Q: The target is the cell shape determination protein CcmA, from unclassified Chloroflexota.

Target sequence: MAIPQGSNVRADEIIETSIGSSVSMQGILKAEGNIRIDGLFEGKIETAGNVIVGRTGAVAADIVARNVLVAGKVKGNIQAHDRLEIIASGKVLGDIEAITLYIEEGGRHHGQTRMAGDEDADQFLLEGPR

Starting minibinder sequence: SDDFVKFDVRGKNHKKDGRPVVDVEATLEIEKDGKVQPPQVIKFQASEAVRVEDFPGNYRLTITVTPDPDDPDKLKVRAKLEKLKKHN

In silico complex, binder last:
Amino acid sequence: MAIPQGSNVRADEIIETSIGSSVSMQGILKAEGNIRIDGLFEGKIETAGNVIVGRTGAVAADIVARNVLVAGKVKGNIQAHDRLEIIASGKVLGDIEAITLYIEEGGRHHGQTRMAGDEDADQFLLEGPR
Amino acid sequence: SDDFVKFDVRGKNHKKDGRPVVDVEATLEIEKDGKVQPPQVIKFQASEAVRVEDFPGNYRLTITVTPDPDDPDKLKVRAKLEKLKKHN
Repeated sequence: MAIPQGSNVRADEIIETSIGSSVSMQGILKAEGNIRIDGLFEGKIETAGNVIVGRTGAVAADIVARNVLVAGKVKGNIQAHDRLEIIASGKVLGDIEAITLYIEEGGRHHGQTRMAGDEDADQFLLEGPR
Repeated sequence: SDDFVKFDVRGKNHKKDGRPVVDVEATLEIEKDGKVQPPQVIKFQASEAVRVEDFPGNYRLTITVTPDPDDPDKLKVRAKLEKLKKHN
């Protein structure tokens, strides 16, 4: 079966890794699929898929993902290869990078944002982190 | 690219003639090549609307005001910021 291309994965699609609201952990979470964080996480999160920080989630970590949705709290830098969305309950403290930034009223971001265009997106994908 | 932005959107819901309206304020501050440009501020009042603004540096801001599905007396404000591809 062919896998849909691009950022067609929605927030309610398959979650391979889920950290529940009663969980507190630290370390490096490296995955290929979608991750949902509803608990406390400290460290680093890296996936080829999407990251969802739920309303109860509190993440003190750098995040690298395709798309990131923030409904809870993030302290750290976010590198979204495509889209970052901060909904009304979401708060981000740190620098972010994305091709598209969505913010609902109520959502808060403190830090700098680097907006990648289509040309930057191609270069971004080829160069990787430095 | 070394362009950096700060982006914020605020809304204040109230009623006008018994109908829900929202006062929207969006702020975009662009730093290009280490030089911070004057902040751009957009203010307007709306019920249900889509407003598109283009800014220097090929930035497009789309502000969407829709009914709040969880509260019929309120409007939800969502803003999308994207950097447009140059045409050469």

A: Every structure and binding outcome discussed here is a computational prediction, not a measurement.

Q: What happens with asparagine in place of Lys6, in the binder's first strand?

A: The predicted effect is neutral. Either side chain only grazes the target's Gly111, and the binder's neighboring Phe7 loses its packing against target Leu101. The starting design remains the current lead.

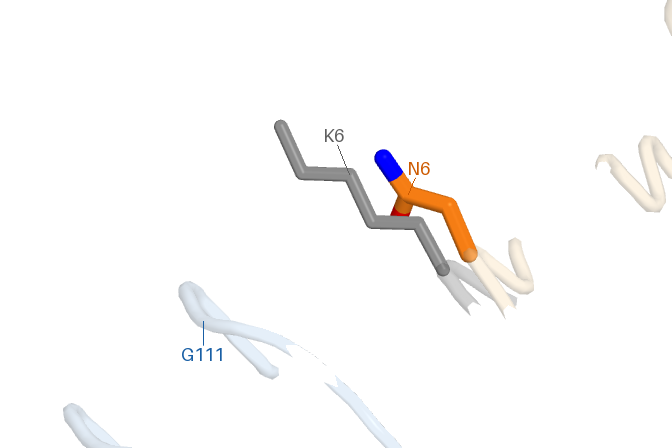
Asparagine in place of Lys6 near target Gly111, with the old side chain gray, the new one orange and target residues blue. The close-ups each come from a single predicted structure, whose polar contacts are dashed; the text counts only contacts that most of the models share.

Q: How about serine in place of Lys83, in the binder's sixth strand, and methionine in place of Lys85, in the following loop?

A: The pair is predicted to impair binding and is dropped. Lys85 lies against the target's acidic Asp118 and Glu119, whereas methionine finds no lasting contact. Ser83 only brushes the target, much as Lys83 does. Removing positive charge near an acidic stretch may be the cost, but neither substitution is tested alone.

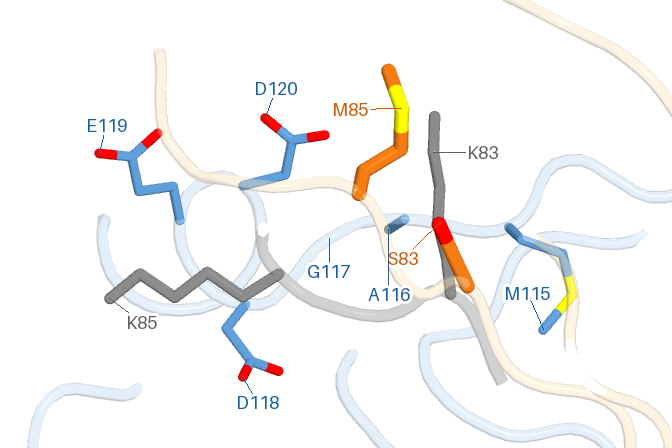
Serine in place of Lys83 and methionine in place of Lys85, with target Met115 through Asp120.

Q: What about glutamate in place of Asp8, alanine in place of Arg10 and arginine in place of Ala79?

A: This design is far less likely to bind, by the model, and is discarded. In the current lead, Asp8 forms a salt bridge with target Arg108, Arg10 is marginal, and Ala79 pairs backbone to backbone with target Ile103. A bulky charged residue might disrupt that pairing, but no reliable arrangement of the complex emerges to show it.

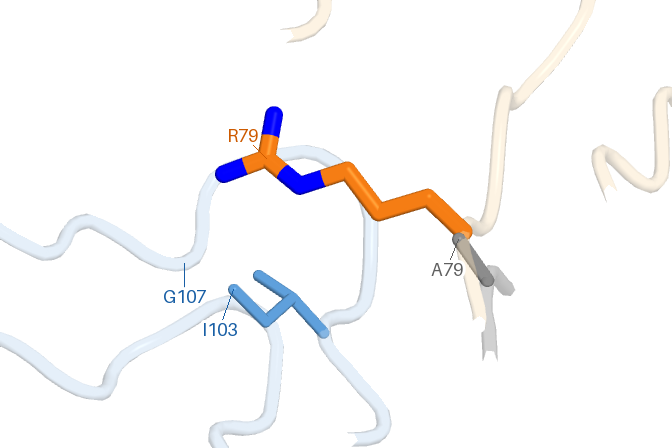
Arginine in place of Ala79, with target Ile103 and Gly107.

Q: And isoleucine in place of Phe7, in the binder's first strand?

A: This is predicted to improve binding, and it becomes the current lead. Phenylalanine rests against the target's Leu101 and Ile103, while isoleucine packs against Ile103 alone. The gain therefore isn't from added contact. A smaller, beta-branched hydrophobic residue favors strand geometry and may fit this spot better.

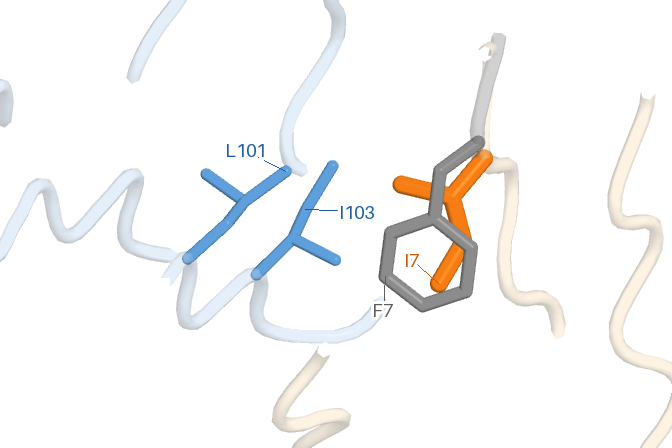
Isoleucine in place of Phe7, with target Leu101 and Ile103.

Q: What does asparagine in place of Lys6 do together with threonine in place of Glu31, in the binder's second strand?

A: The predicted effect is strongly positive, and both join the current lead. Asn6 now hydrogen bonds to the backbone of target Gly111, while Thr31 gives up glutamate's hydrogen bond to target Gln112. The binder also gains packing, Phe4 against target Thr113 and Leu81 against target Leu101. A short amide suits an exposed backbone, but Asn6 alone is neutral in the starting design, so the gain may depend on Thr31, Ile7 or the combination.

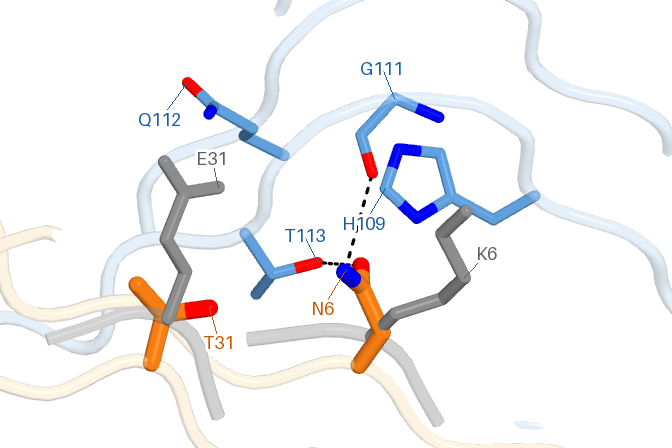
Asparagine in place of Lys6 and threonine in place of Glu31, with target His109, Gly111, Gln112 and Thr113.

Q: What about proline in place of Lys86, in the binder's tail?

A: Predicted binding is essentially unchanged, so the current lead stays. Neither residue makes lasting contact with the target.

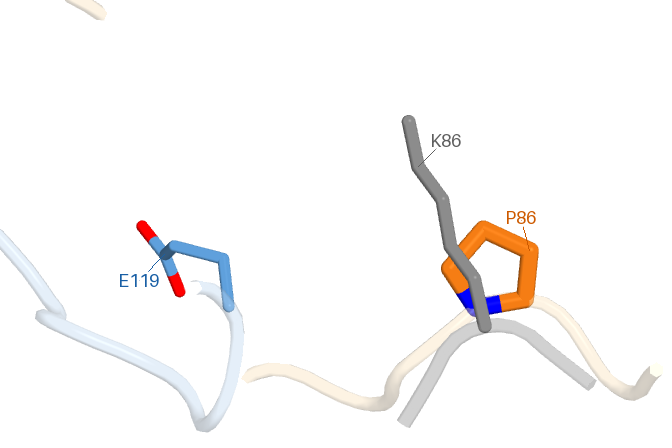
Proline in place of Lys86, with target Glu119.

Q: Suppose the sixth strand takes lysine in place of Arg78 and valine in place of Lys83?

A: The model finds this design about as likely to bind, and it isn't adopted. Lysine preserves arginine's salt bridge with target Glu85 and its packing against Tyr102 and Glu104. Val83 settles against target Met115, which Lys83 only grazes, without an overall gain.

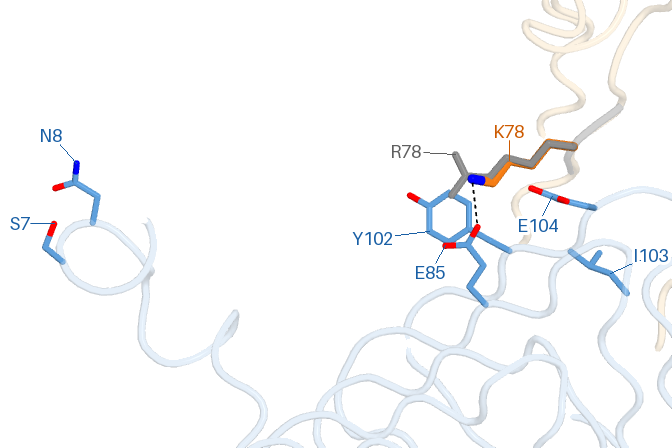
Lysine in place of Arg78, with target residues including Glu85, Tyr102 and Glu104.

Q: And methionine in place of Arg78 with leucine in place of Lys83?

A: The predicted effect is again neutral, and neither is kept. Methionine loses the salt bridge to target Glu85 but lies along Tyr102, Ile103 and Glu104, while Leu83 meets target Met115 and Gly117. Either the salt bridge is dispensable or the added packing offsets its loss.

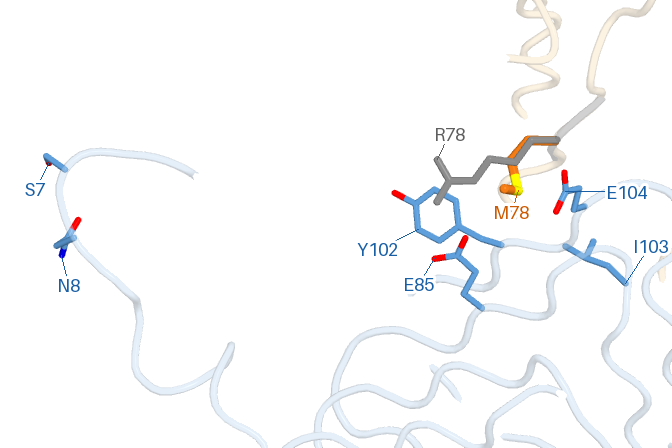
Methionine in place of Arg78, with target residues including Glu85, Tyr102, Ile103 and Glu104.

Q: What comes of leucine in place of Asp3, near the binder's N-terminus, and histidine in place of Arg10, in its first strand?

A: Together they are predicted to impair binding severely, and both are dropped. Before and after, position 3 only skims target Thr113 and Arg114, and position 10 skims Glu105. Each substitution removes a charge near an opposite one, and binder Leu81 loses its packing against target Leu101, but the contacts don't explain so large a decline.

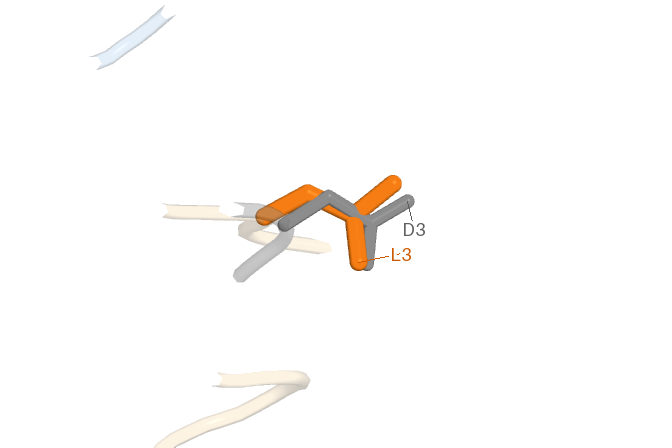
Leucine in place of Asp3, with no target residue close enough to be drawn.

Q: How about glutamate in place of Asp3, arginine in place of Glu53 and arginine in place of Lys74?

A: Predicted binding holds about level, and the current lead stands. Glu3 keeps the charge and the faint contact with target Thr113 and Arg114. Binder positions 53 and 74 stay off the interface. Leu81 loses its packing against target Leu101 here too, so that loss alone need not be costly.

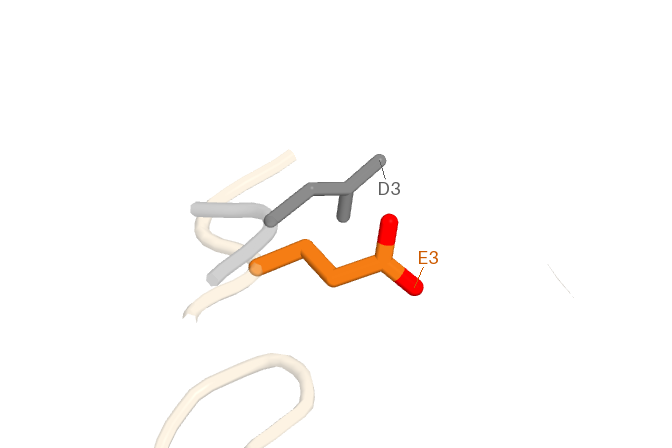
Glutamate in place of Asp3, with no target residue close enough to be drawn.

Q: What if glutamate in place of Asp3 comes with asparagine in place of Phe4 and glutamine in place of Ile7?

A: The predicted effect is strongly negative, so none is kept. Phe4 spans the target's Gln112, Thr113 and Arg114, whereas asparagine packs only against Gln112. Gln7 does contact target Ile103, but puts a polar group against a nonpolar one. Binder Asn6 also loses its bond to target Gly111. Since Glu3 is tolerated in the previous design, the two lost hydrophobic side chains are the likelier cause.

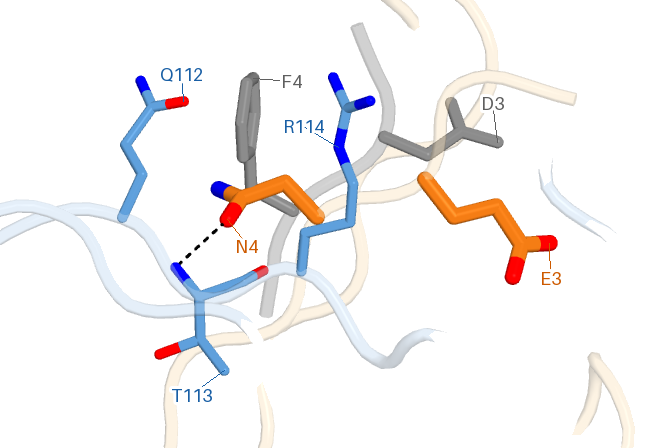
Asparagine in place of Phe4 and glutamate in place of Asp3, with target Gln112, Thr113 and Arg114.

Q: What about arginine in place of Lys74 by itself?

A: By the model, binding is about as likely as before, and the current lead is retained. This binder loop position has no stable target contact with either residue. Asn6's bond to target Gly111 disappears, suggesting that this bond alone isn't decisive.

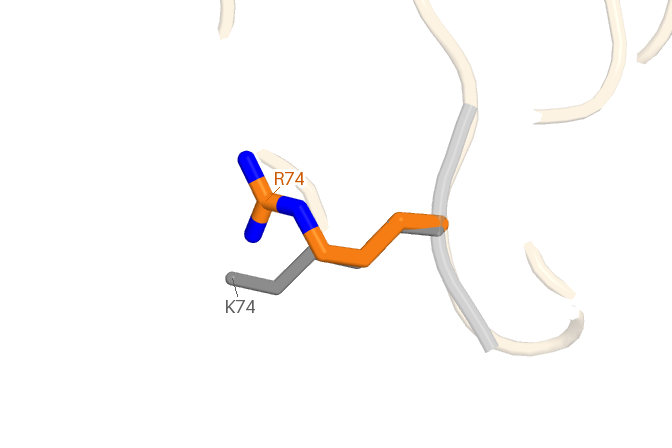
Arginine in place of Lys74, with no target residue close enough to be drawn.

Q: And arginine in place of Gly11, leucine in place of Lys80 and tyrosine in place of Lys86?

A: This design is much less likely to bind, by the model, and is set aside. In the current lead, Gly11 just brushes target Glu105, Lys80 lies against target Thr100 and Tyr102, and Lys86 is uninvolved. Crowding at position 11 or losing lysine's long reach at 80 could matter, but the model cannot place this binder reliably, so the cause stays open.

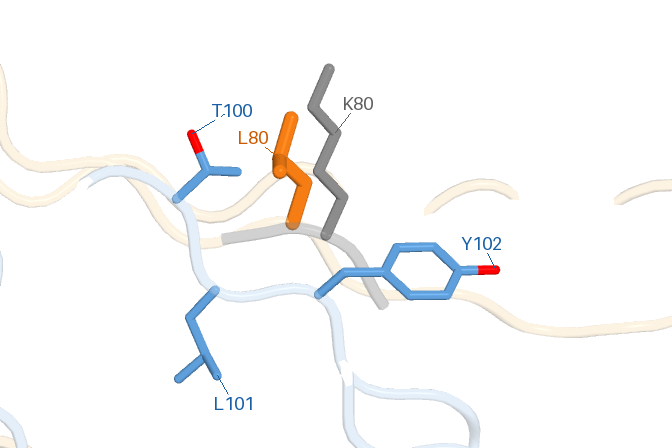
Leucine in place of Lys80, with target Thr100, Leu101 and Tyr102.

Q: What happens in the sixth strand with alanine in place of Leu81, aspartate in place of Glu82 and leucine in place of Lys83?

A: They are predicted to impair binding greatly and aren't carried forward. Ala81 keeps the backbone bond to target Leu101 but loses leucine's packing against Leu101 and Met115. New contacts, from Asp82 to target Thr100, Leu83 to Met115 and Val9 to Glu105, don't compensate. An underfilled hydrophobic patch at position 81 is a plausible cause, though it isn't isolated.

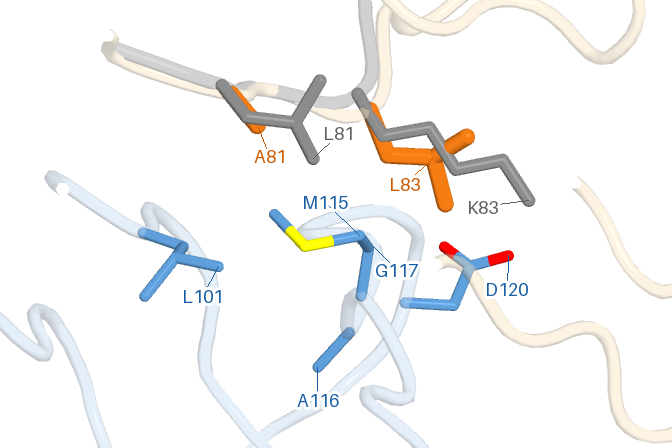
Alanine in place of Leu81 and leucine in place of Lys83, with target residues including Leu101 and Met115.

Q: How about alanine in place of Val21, tryptophan in place of Ile42 and valine in place of Leu61?

A: The predicted effect is positive, and all three enter the current lead. They sit in the binder's second, third and fifth strands, with no lasting target contact before or after. Elsewhere, binder Ser1 gains a hydrogen bond to target Arg114, and Val9 packs against target Glu105. Repacking within the binder may adjust how it presents its strands, but no single substitution can be credited.

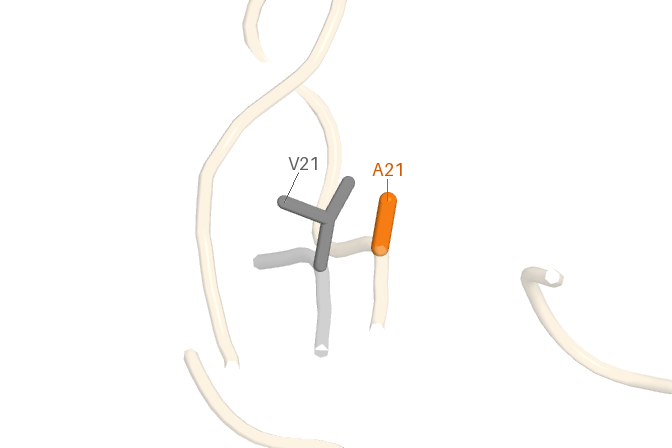
Alanine in place of Val21, with no target residue close enough to be drawn.

Q: And threonine in place of Val50, in the binder's fourth strand?

A: Predicted binding changes little, so Val50 stays. Both residues are off the interface. The Ser1 bond to target Arg114 and a salt bridge from binder Lys76 to target Glu104 disappear at no evident cost.

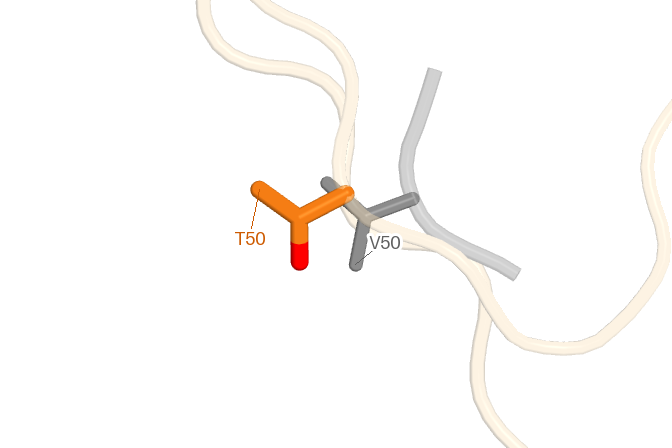
Threonine in place of Val50, with no target residue close enough to be drawn.

Q: What about tyrosine in place of Leu81?

A: This single substitution is predicted to impair binding sharply, so Leu81 stays. Tyrosine retains the backbone bond to target Leu101 and contact with Met115, but its packing shifts from Leu101 to Ile103. Binder Val5 loses a hydrogen bond to target Thr113 and its packing against Met115, and Ser1 loses its bond to Arg114. The larger ring may displace the binder's first strand. Taken with the alanine design, this suggests a site sized for leucine.

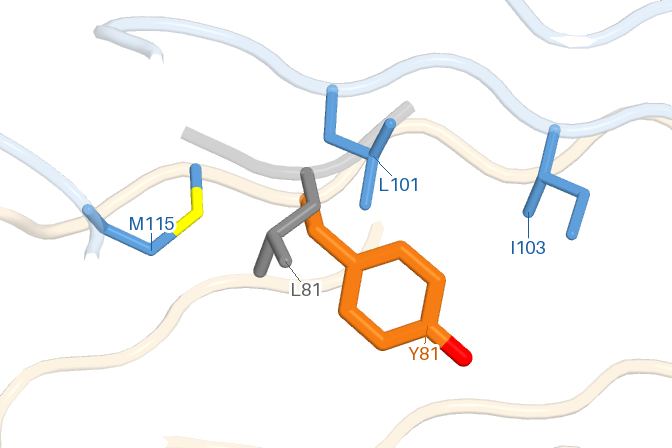
Tyrosine in place of Leu81, with target Leu101, Ile103 and Met115.

Q: What follows from aspartate in place of Asn6, methionine in place of Arg78 and tyrosine in place of Glu82?

A: The predicted effect is heavily negative, and the current lead is unchanged. Asn6 hydrogen bonds to target Gly111 and Thr113, while aspartate only grazes His109 and Gly111. Met78 keeps its packing but loses the salt bridge to target Glu85, and Tyr82 gains contact with target Thr100. Met78 is tolerated in an earlier design, which points toward the other two. Aspartate cannot donate hydrogen bonds as asparagine does, making it a plausible but unproven cause.

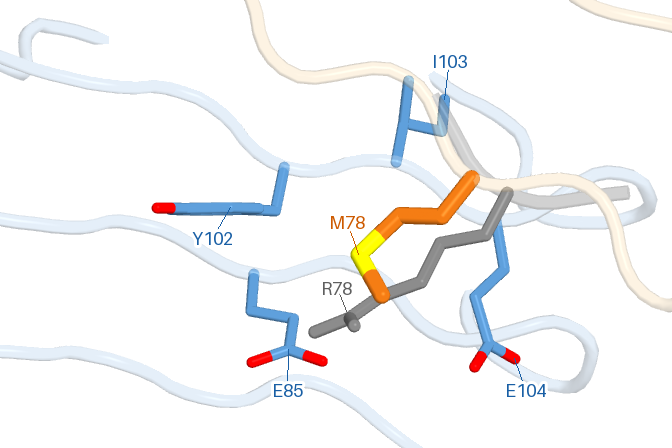
Methionine in place of Arg78, with target Glu85, Tyr102, Ile103 and Glu104.

Q: And aspartate in place of Lys16 with lysine in place of Arg78?

A: The predicted effect is neutral, and neither is adopted. Binder position 16 stays off the interface, and Lys78 again reproduces arginine's contacts with target Glu85, Tyr102 and Glu104. Binder Lys76 loses its salt bridge to Glu104 without apparent harm.

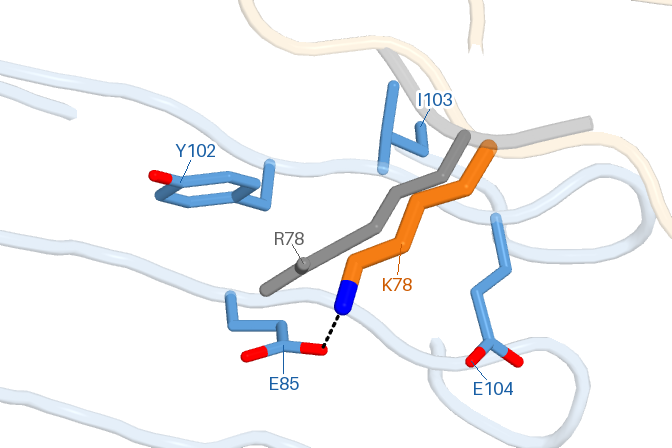
Lysine in place of Arg78, with target Glu85, Tyr102, Ile103 and Glu104.

Q: Which design is best overall?

A: It is the current lead, carrying Asn6, Ile7, Ala21, Thr31, Trp42 and Val61. By the model, it is far more likely to bind than the starting design, and its interface is confidently predicted.

Final sequence: SDDFVNIDVRGKNHKKDGRPAVDVEATLEITKDGKVQPPQVWKFQASEAVRVEDFPGNYRVTITVTPDPDDPDKLKVRAKLEKLKKHN

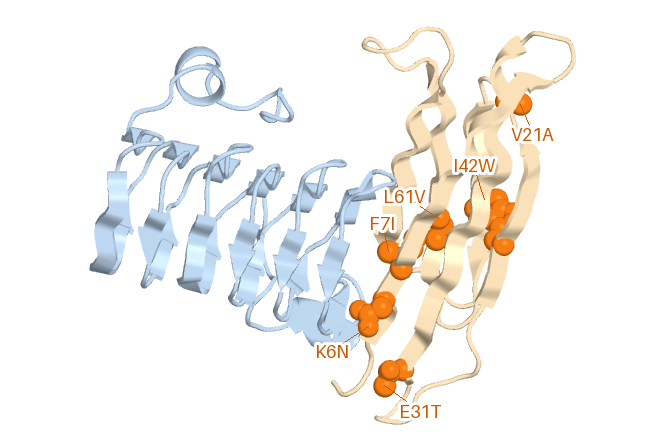
The whole final complex, with the target pale blue, the binder pale orange and side chains that differ from the start as orange spheres.

Q: What does this target want from a binder?

A: The predictions favor backbone pairing along two target strands. Binder Val77, Ala79 and Leu81 pair with target Glu105, Ile103 and Leu101, while binder Val5 pairs with target Thr113.

Around that framework, they favor leucine at binder position 81, with Val5 and Tyr59 joining it against target Met115. Position 7 does best with a compact hydrophobic residue, position 4 appears to suit an aromatic ring, and position 6 an amide that can bond to the target's backbone. Long side chains at 78 and 80 cover target Tyr102, and arginine or lysine at 78 also reaches Glu85. Positive charge near the target's Asp118 and Glu119 seems worth keeping, and residues within the binder's own fold can matter too.

The clearest thing to avoid is tyrosine at 81. Evidence from combined substitutions also cautions against alanine at 81, polar residues at 4 and 7, aspartate at 6, bulk at 11 or 79, and removing the charges at 3 and 10. Added contacts alone are no assurance of better predicted binding.